Biochemist: What surface of the target does the binder cover?

Structural biologist: A largely helical face, with nonpolar and charged patches, on the GST C-terminal domain of valine--tRNA ligase from Takifugu rubripes. The structures and all effects on binding here come from a prediction model, not from laboratory measurement.

Biochemist: The target sequence is NAKQQSQVWQWLSFADNELTPVSCAVVFPLMGMTGLDKKIQQNSRVELMRVLKVLDQALEPRTFLVGESITLADMAVAMAVLLPFKYVLEPSDRNVLMNVTRWFTTCINQPEFLKVLGKISLCEKMVPV

The starting 86-residue minibinder is DDDDDDEDVVAVILLAKLNLLRIVKEMEEKGKFEDPDPDKKFIKQIKKRLKMKIIDLEIFIKKDPDSDESYKELIKEAKELLEEIE

In silico complex, binder last:
């Protein structure tokens, strides 16, 4: 319906405009793809956690982002946090993002995600900066 | 030079968009994806952004004769998917 369409649009915009930039800013230096500056890295990590806490609060009462089943919103946002979950978010980080972690794990264990991405191991220890 | 770092960034973003569309395709084929997007405008926007990243990466490869051959394969895979899902 129109309300659900508006919600999907908002989540797609969130994924592209708010989440992906902070995810890349944290992850790309750790992968050796961009220059590494400790102050910029720390600030980017703070911003990543802030954005993820917004997502975590939105997921508190929900299994999926829009409605009662998986939608494009879940797929797009899950792809935007994939690299942080693989390379940045240690167990202690995930303990303060319990709703996001539950939701992400649900998404990546869907058969369709498994077929495209394979099994995803969540970060245990971020590479030292 | 900076183009090599930008090239790798573009490639990772391209791969993320490609895999997003692959997941969407898998969900649609199994009937699990009943997104309330009757005009397909969300999918069209994602396709448009993927096409833009393909162009960006092609430009980087043209400028850098030593660019990673895997990026050419990535472009090929992305173009094939776009043709498949029209």
């Amino acid at each position: 319906n129109a309300k659900q369409q508006s919600q999907v649009w908002q989540w797609l915009s969130f994924a592209d405009n708010e989440l992906t930039p902070v995810s890349c800013a944290v992850v790309f230096p750790l992968m050796g793809m961009t220059g590494l500056d400790k102050k910029i890295q720390q600030n980017s990590r703070v911003e990543l956690m802030r954005v993820l806490k917004v997502l975590d609060q939105a997921l508190e009462p929900r299994t999926f982002l829009v409605g009662e089943s998986i939608t494009l919103a879940d797929m797009a946002v899950a792809m935007a946090v994939l690299l942080p979950f693989k390379y940045v978010l240690e167990p202690s980080d995930r303990n303060v993002l319990m709703n996001v972690t539950r939701w992400f794990t649900t998404c990546i264990n869907q058969p369709e995600f498994l077929k495209v991405l394979g099994k995803i191991s969540l970060c245990e220890k971020m590479v030292p900066v | 030079d900076d183009d090599d770092d930008d090239e790798d960034v573009v490639a990772v973003i391209l791969l993320a968009k490609l895999n997003l569309l692959r997941i969407v395709k898998e969900m649609e084929e199994k009937g699990k994806f009943e997104d309330p997007d009757p005009d397909k405008k969300f999918i069209k926007q994602i396709k448009k952004r993927l096409k833009m990243k393909i162009i960006d990466l092609e430009i980087f490869i043209k400028k850098d004769p030593d660019s990673d051959e895997s990026y050419k394969e990535l472009i090929k895979e992305a173009k094939e998917l776009l043709e498949e899902i029209e």

What does Asn19Phe + Ile43Met do to the binder?

Structural biologist: It comes out behind the start in the prediction. In the binder's first helix, Phe19 keeps the target's Val116 and Leu117 and adds Met79. In the second, Met43 largely loses the target's Leu72, which may outweigh the added contact.

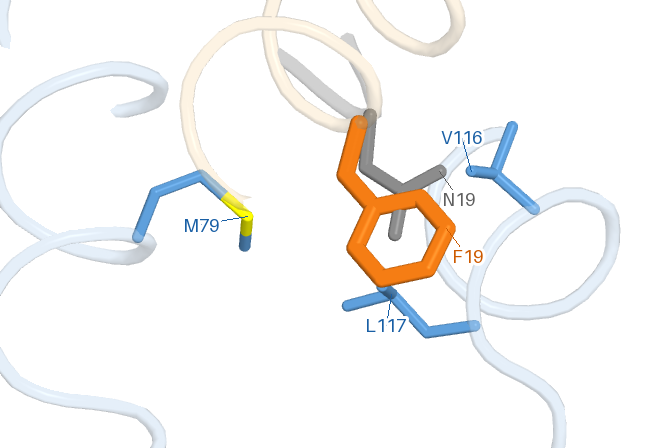
Asn19Phe near Met79, Val116 and Leu117, with the old side chain gray, the new one orange and target residues blue. Throughout, dashed lines are the polar contacts of just the one model drawn; only those that persist from model to model count as bonds in the text.

Biochemist: And Asp5Glu + Ile23Leu, both in the first helix?

Structural biologist: The prediction is essentially unchanged. Glu5 lets go of the target's Met33. Leu23 stays against the target's Met75, Phe113 and Val116, trading Leu117 for Met79, so this nonpolar patch seems to accept either isomer.

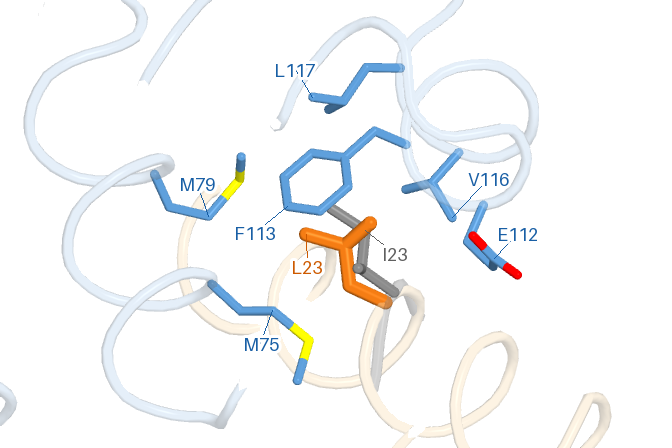
Ile23Leu among the target's Met75, Met79, Phe113, Val116 and Leu117.

Biochemist: What about Glu26Asp + Asp35Glu?

Structural biologist: It ties with the start in the model. The shorter Asp26 still forms a salt bridge with the target's Lys115. Glu35, in the binder's loop, gains a hydrogen bond to the target's Leu72 backbone, without evident benefit.

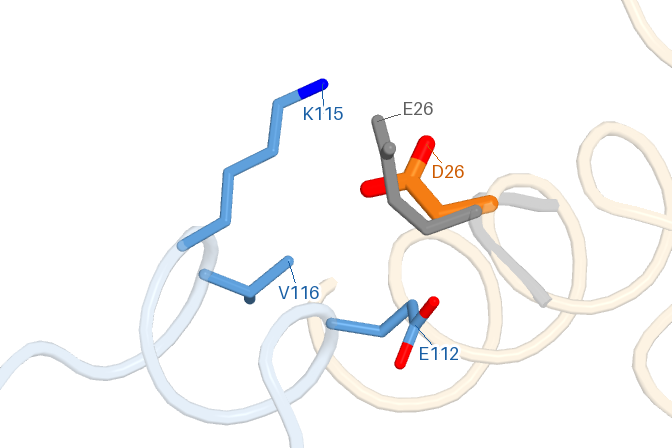
Glu26Asp beside the target's Glu112 and Lys115.

Biochemist: How does Asn19Asp + Val24Leu fare?

Structural biologist: It is less likely to bind, by the model. Both positions keep their partners, though the binder's Ile43 slips off the target's Leu72. Placing Asp19's charge against the target's nonpolar Val116 and Leu117 may be costly.

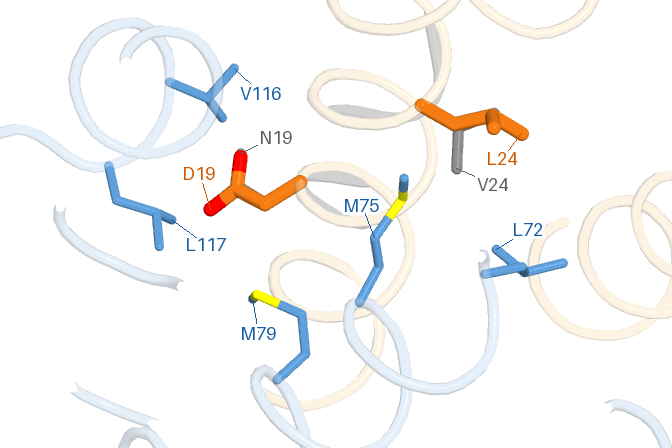
Asn19Asp + Val24Leu with the target's Met75, Val116 and Leu117.

Biochemist: And Glu26Gln + Pro38Lys?

Structural biologist: There is no real predicted change. Neutral Gln26 still lies against the target's Glu112 and Lys115, while Lys38 in the loop meets the target's Gln5. The lost salt bridge to Lys115 appears dispensable.

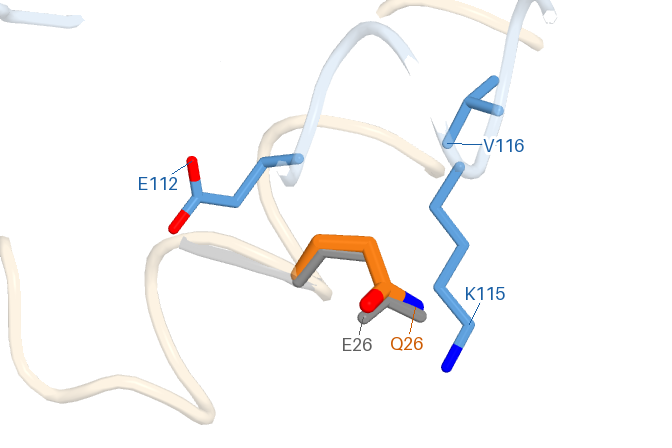
Glu26Gln beside the target's Glu112 and Lys115.

Biochemist: What happens with Asp5Phe + Val24Phe?

Structural biologist: The model puts it level with the start. Phe5 finds no lasting partner, and Phe24 shifts from the target's Met75 to Leu72. Exchanging one nonpolar neighbor for another may be an even trade.

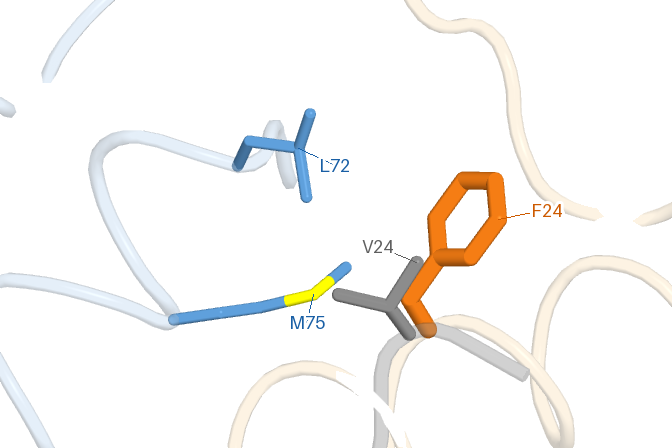
Val24Phe near the target's Leu72 and Met75.

Biochemist: And Asp8Tyr + Lys32Glu?

Structural biologist: The predicted result is a draw. Tyr8 spreads over the target's Phe28, Met33 and Thr34, hydrogen bonding to Met33's backbone. In the loop, Glu32 loses a hydrogen bond to the target's Gln110 and faces Glu112 with like charge instead of a salt bridge. These effects might cancel.

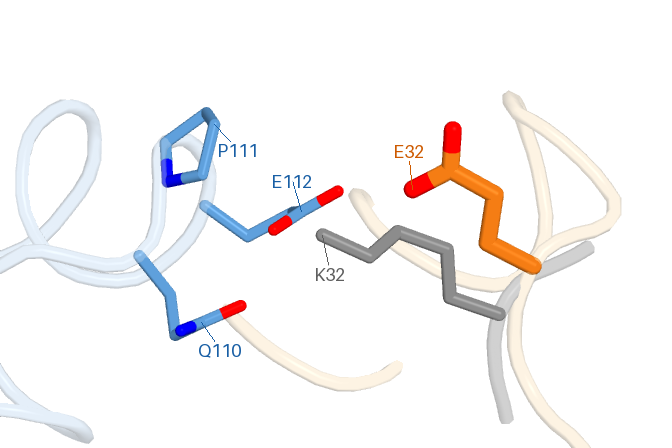
Lys32Glu near the target's Gln110 and Glu112.

Biochemist: What does Asp5Ser + Glu26Ile give?

Structural biologist: Neither a predicted gain nor a loss. Ser5 only grazes the target's Met33. Ile26 rests on the target's Glu112 and Lys115 without a salt bridge, again suggesting that this position needs no charge.

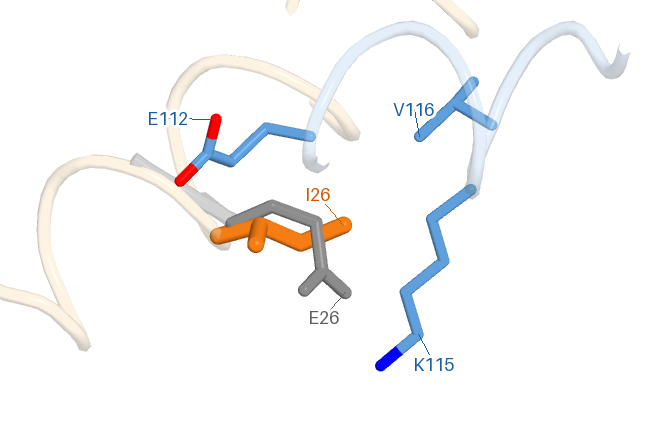
Glu26Ile against the target's Glu112 and Lys115.

Biochemist: And Met27Glu + Ile46Phe?

Structural biologist: That is a large predicted loss, and the model cannot place the binder reliably. Met27 originally nestles among the target's Ile70, Met75, Gln110, Glu112 and Phe113, while Ile46 touches Leu72. Burying a carboxylate near Glu112 is a plausible cause, but the bulkier Phe46 could also contribute.

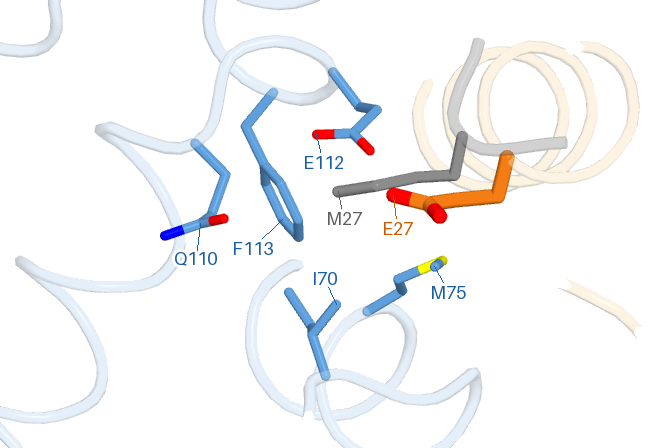
Met27Glu at the site lined by the target's Ile70, Met75, Gln110, Glu112 and Phe113.

Biochemist: How about Lys32Glu + Phe42His?

Structural biologist: The prediction holds steady. Glu32 again sits near the target's like-charged Glu112. In the second helix, His42 keeps the target's Trp9 and Leu12 but gives up Gln5, Val8 and Leu72, so phenylalanine's broad contact seems unnecessary.

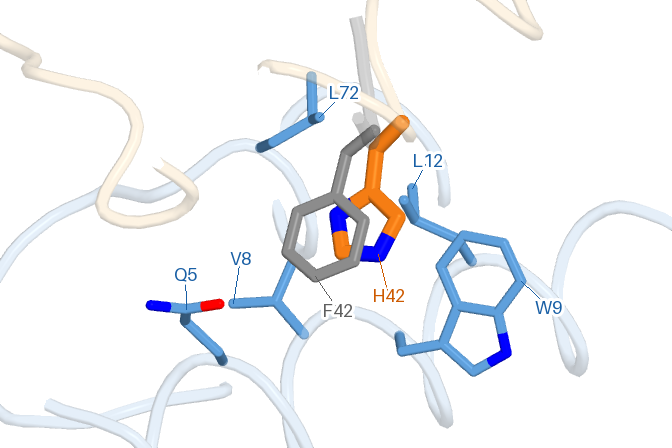
Phe42His with the target's Gln5, Val8, Trp9, Leu12 and Leu72.

Biochemist: And Val24Gln + Ile43Phe?

Structural biologist: This design falls behind in the prediction. Gln24 moves from the target's Met75 to Leu72, and Phe43 loses Leu72. A polar amide may suit that greasy surface poorly, or Ile43 may be missed.

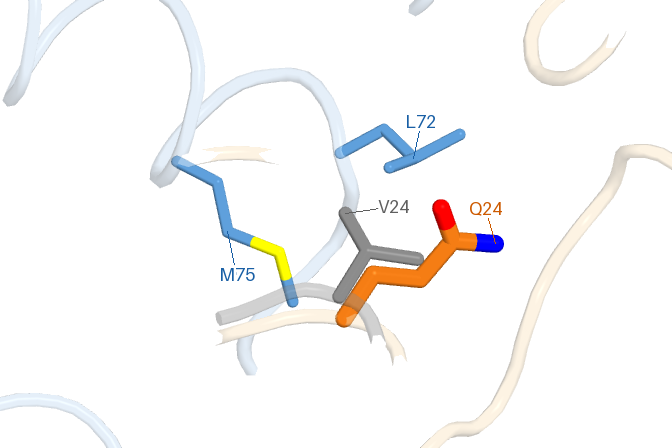
Val24Gln near the target's Leu72 and Met75.

Biochemist: What about Ile23Leu + Arg49Met?

Structural biologist: It is about as likely to bind as the start, by the model. Leu23 again swaps the target's Leu117 for Met79. Met49, in the second helix, cannot keep arginine's salt bridge to the target's Asp16, apparently at little cost.

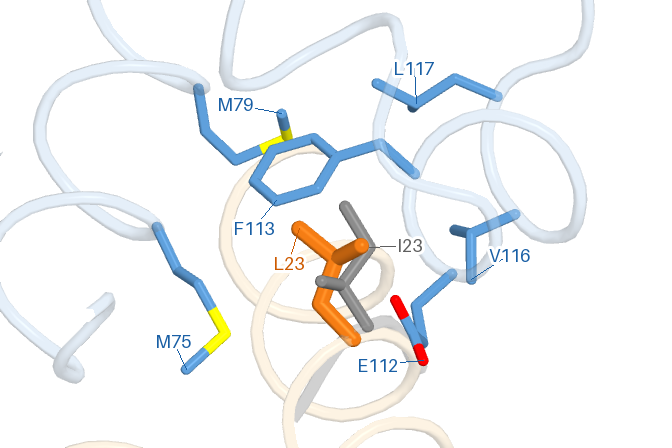
Ile23Leu among the target's Met75, Met79, Phe113, Val116 and Leu117.

Biochemist: And Asp8Ser + Ala16Pro?

Structural biologist: The model predicts a loss. Ser8 keeps the target's Met33, and Pro16, like alanine, only brushes Met79. Proline may distort the first helix, which would fit the binder's Leu20 and Val24 losing the target's Met79 and Met75, respectively.

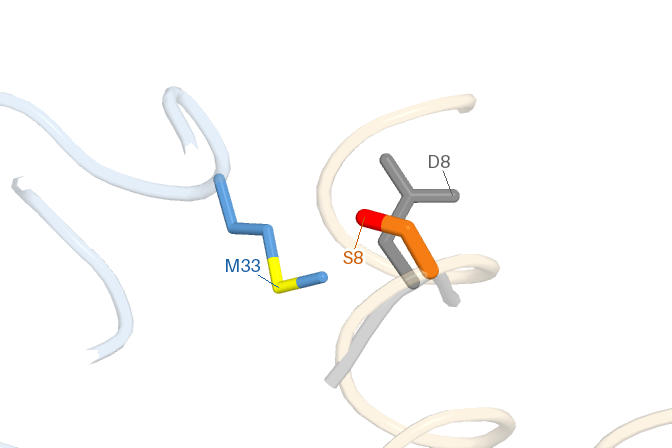
Asp8Ser beside the target's Met33.

Biochemist: How does Leu20Thr + Pro36Thr compare?

Structural biologist: It stays even in the prediction. The smaller Thr20 hardly reaches the target's Met75, Ala76 and Met79, though the binder's Ile23 picks up Met79, perhaps compensating. Thr36 packs less than proline but retains the backbone hydrogen bond to the target's Gln5.

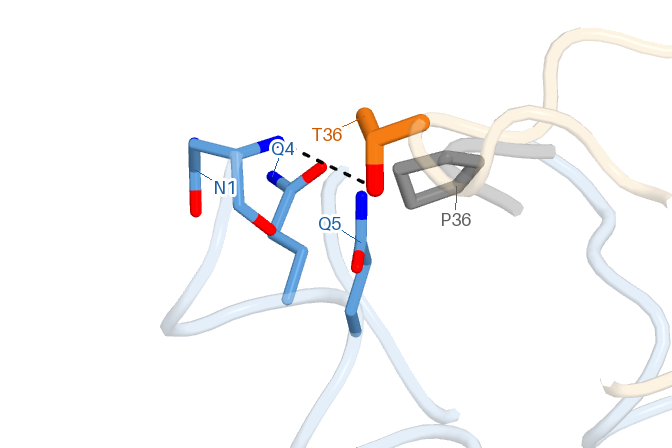
Pro36Thr near the target's Gln4 and Gln5.

Biochemist: And Arg22Trp + Ile43Glu?

Structural biologist: By the model, binding becomes less likely. Trp22 touches the target's Val116, just as arginine does, while charged Glu43 leaves Leu72. Every design replacing Ile43 has fallen behind, which suggests its fit matters, although each carries another mutation.

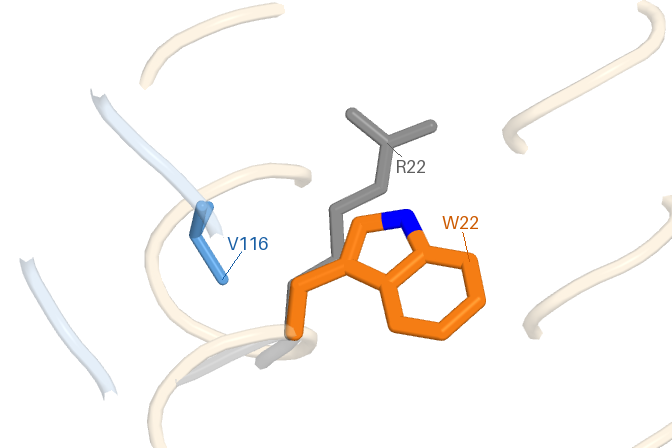
Arg22Trp beside the target's Val116.

Biochemist: What does Lys32Arg + Phe42Ala do?

Structural biologist: It comes out ahead in the prediction and becomes the best design so far. Arg32 keeps lysine's hydrogen bond to the target's Gln110 and salt bridge to Glu112, while Ala42 retains only Trp9. These contacts don't explain the gain, and neither mutation can be credited alone.

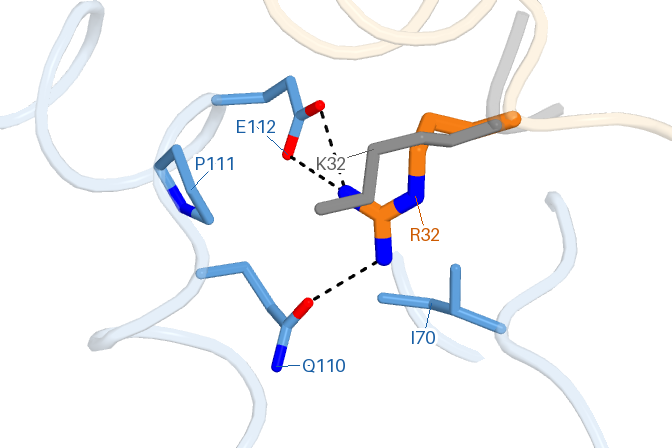
Lys32Arg with the target's Gln110 and Glu112.

Biochemist: On that background, what about Phe33Leu + Asp39Ala in the loop?

Structural biologist: The model rates it alongside the best design so far. Leu33 loses the target's Thr71 and scarcely meets Met75, and Ala39 gives up a hydrogen bond to the target's Trp9. Neither interaction looks essential.

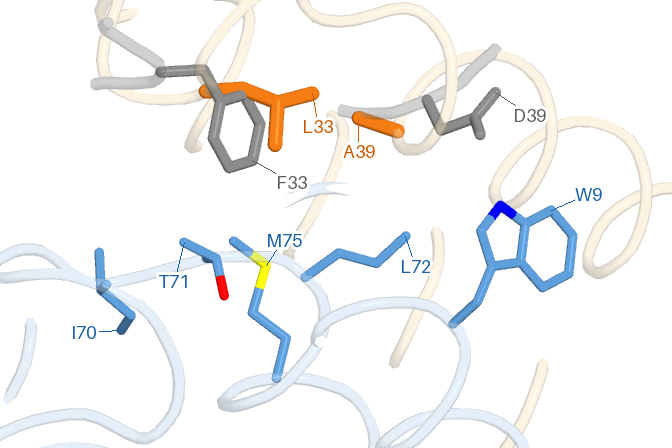
Phe33Leu + Asp39Ala near the target's Trp9, Thr71 and Met75.

Biochemist: And Ile23Val + Asp39Gly?

Structural biologist: It is a predicted loss against the best design so far. Val23 trades the target's Leu117 for Met79, and Gly39 loses Trp9. Leucine and alanine make those same changes without penalty, so valine's smaller volume or glycine's flexibility may be responsible.

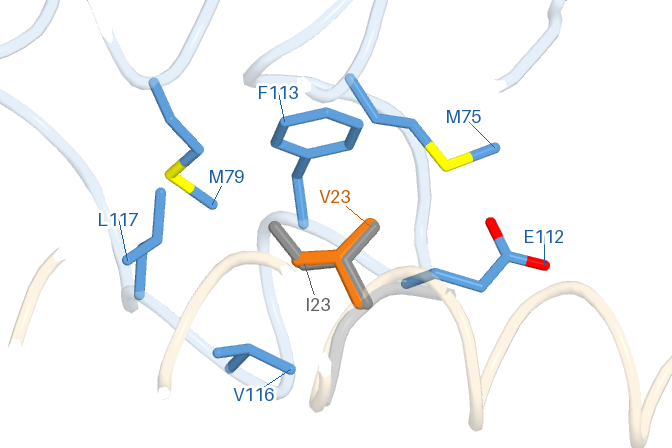
Ile23Val among the target's Met75, Met79, Phe113, Val116 and Leu117.

Biochemist: What about Ala16Ile + Lys17Gln?

Structural biologist: This design is more likely to bind, by the model, and both mutations are kept. Where alanine only brushes the target's Met79, Ile16 packs against Met79 and Leu83. Gln17 has no lasting partner, but by now Lys17 hardly meets the target's Asp16 anyway. Better nonpolar filling is a reasonable explanation, though the mutations are not separated.

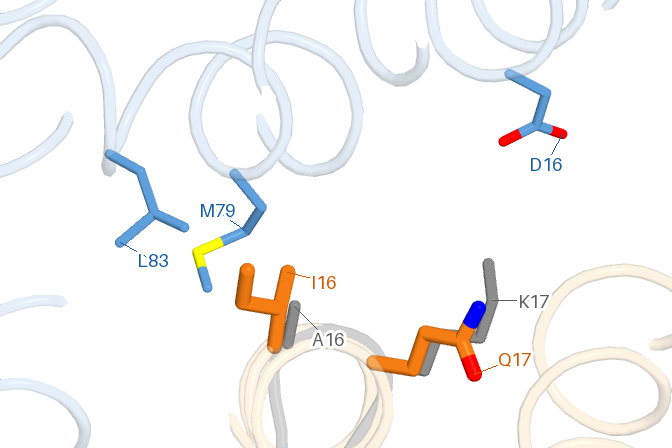
Ala16Ile + Lys17Gln with the target's Asp16, Met79 and Leu83.

Biochemist: Which design is best overall?

Structural biologist: The one carrying Ala16Ile + Lys17Gln + Lys32Arg + Phe42Ala, which is ahead of the start and has a confidently predicted interface. Its sequence is DDDDDDEDVVAVILLIQLNLLRIVKEMEEKGRFEDPDPDKKAIKQIKKRLKMKIIDLEIFIKKDPDSDESYKELIKEAKELLEEIE

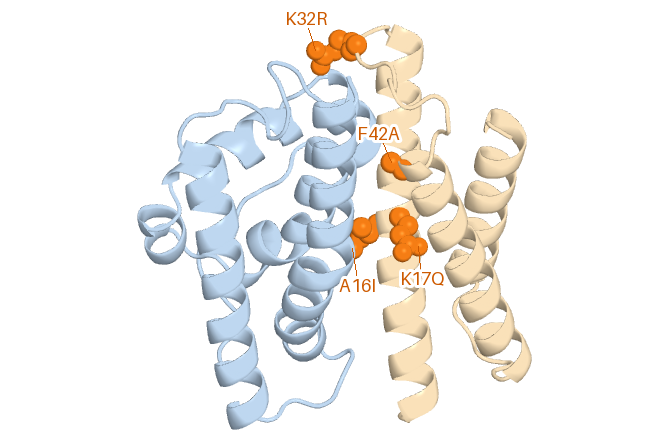
The final complex, with the target pale blue, the binder pale orange and side chains that differ from the start as orange spheres.

Biochemist: So what does this target want from a binder?

Structural biologist: The predictions favor a nonpolar helical face over the target's Met75, Met79, Leu83, Phe113, Val116 and Leu117. On the binder, that means Ile16, isoleucine or leucine at 23, and Met27, with Ile43 on the target's Leu72. They also favor Arg32 facing the target's Gln110 and Glu112, together with a small Ala42. Binder positions 5 and 26 tolerate varied side chains, and the salt bridges from 26 and 49 appear optional.

Since the mutations come in pairs, the cautions are inferences: avoid acids at binder positions 19, 27 and 43, proline within the first helix, and replacing Asn19 or Ile43, or shrinking Ile23.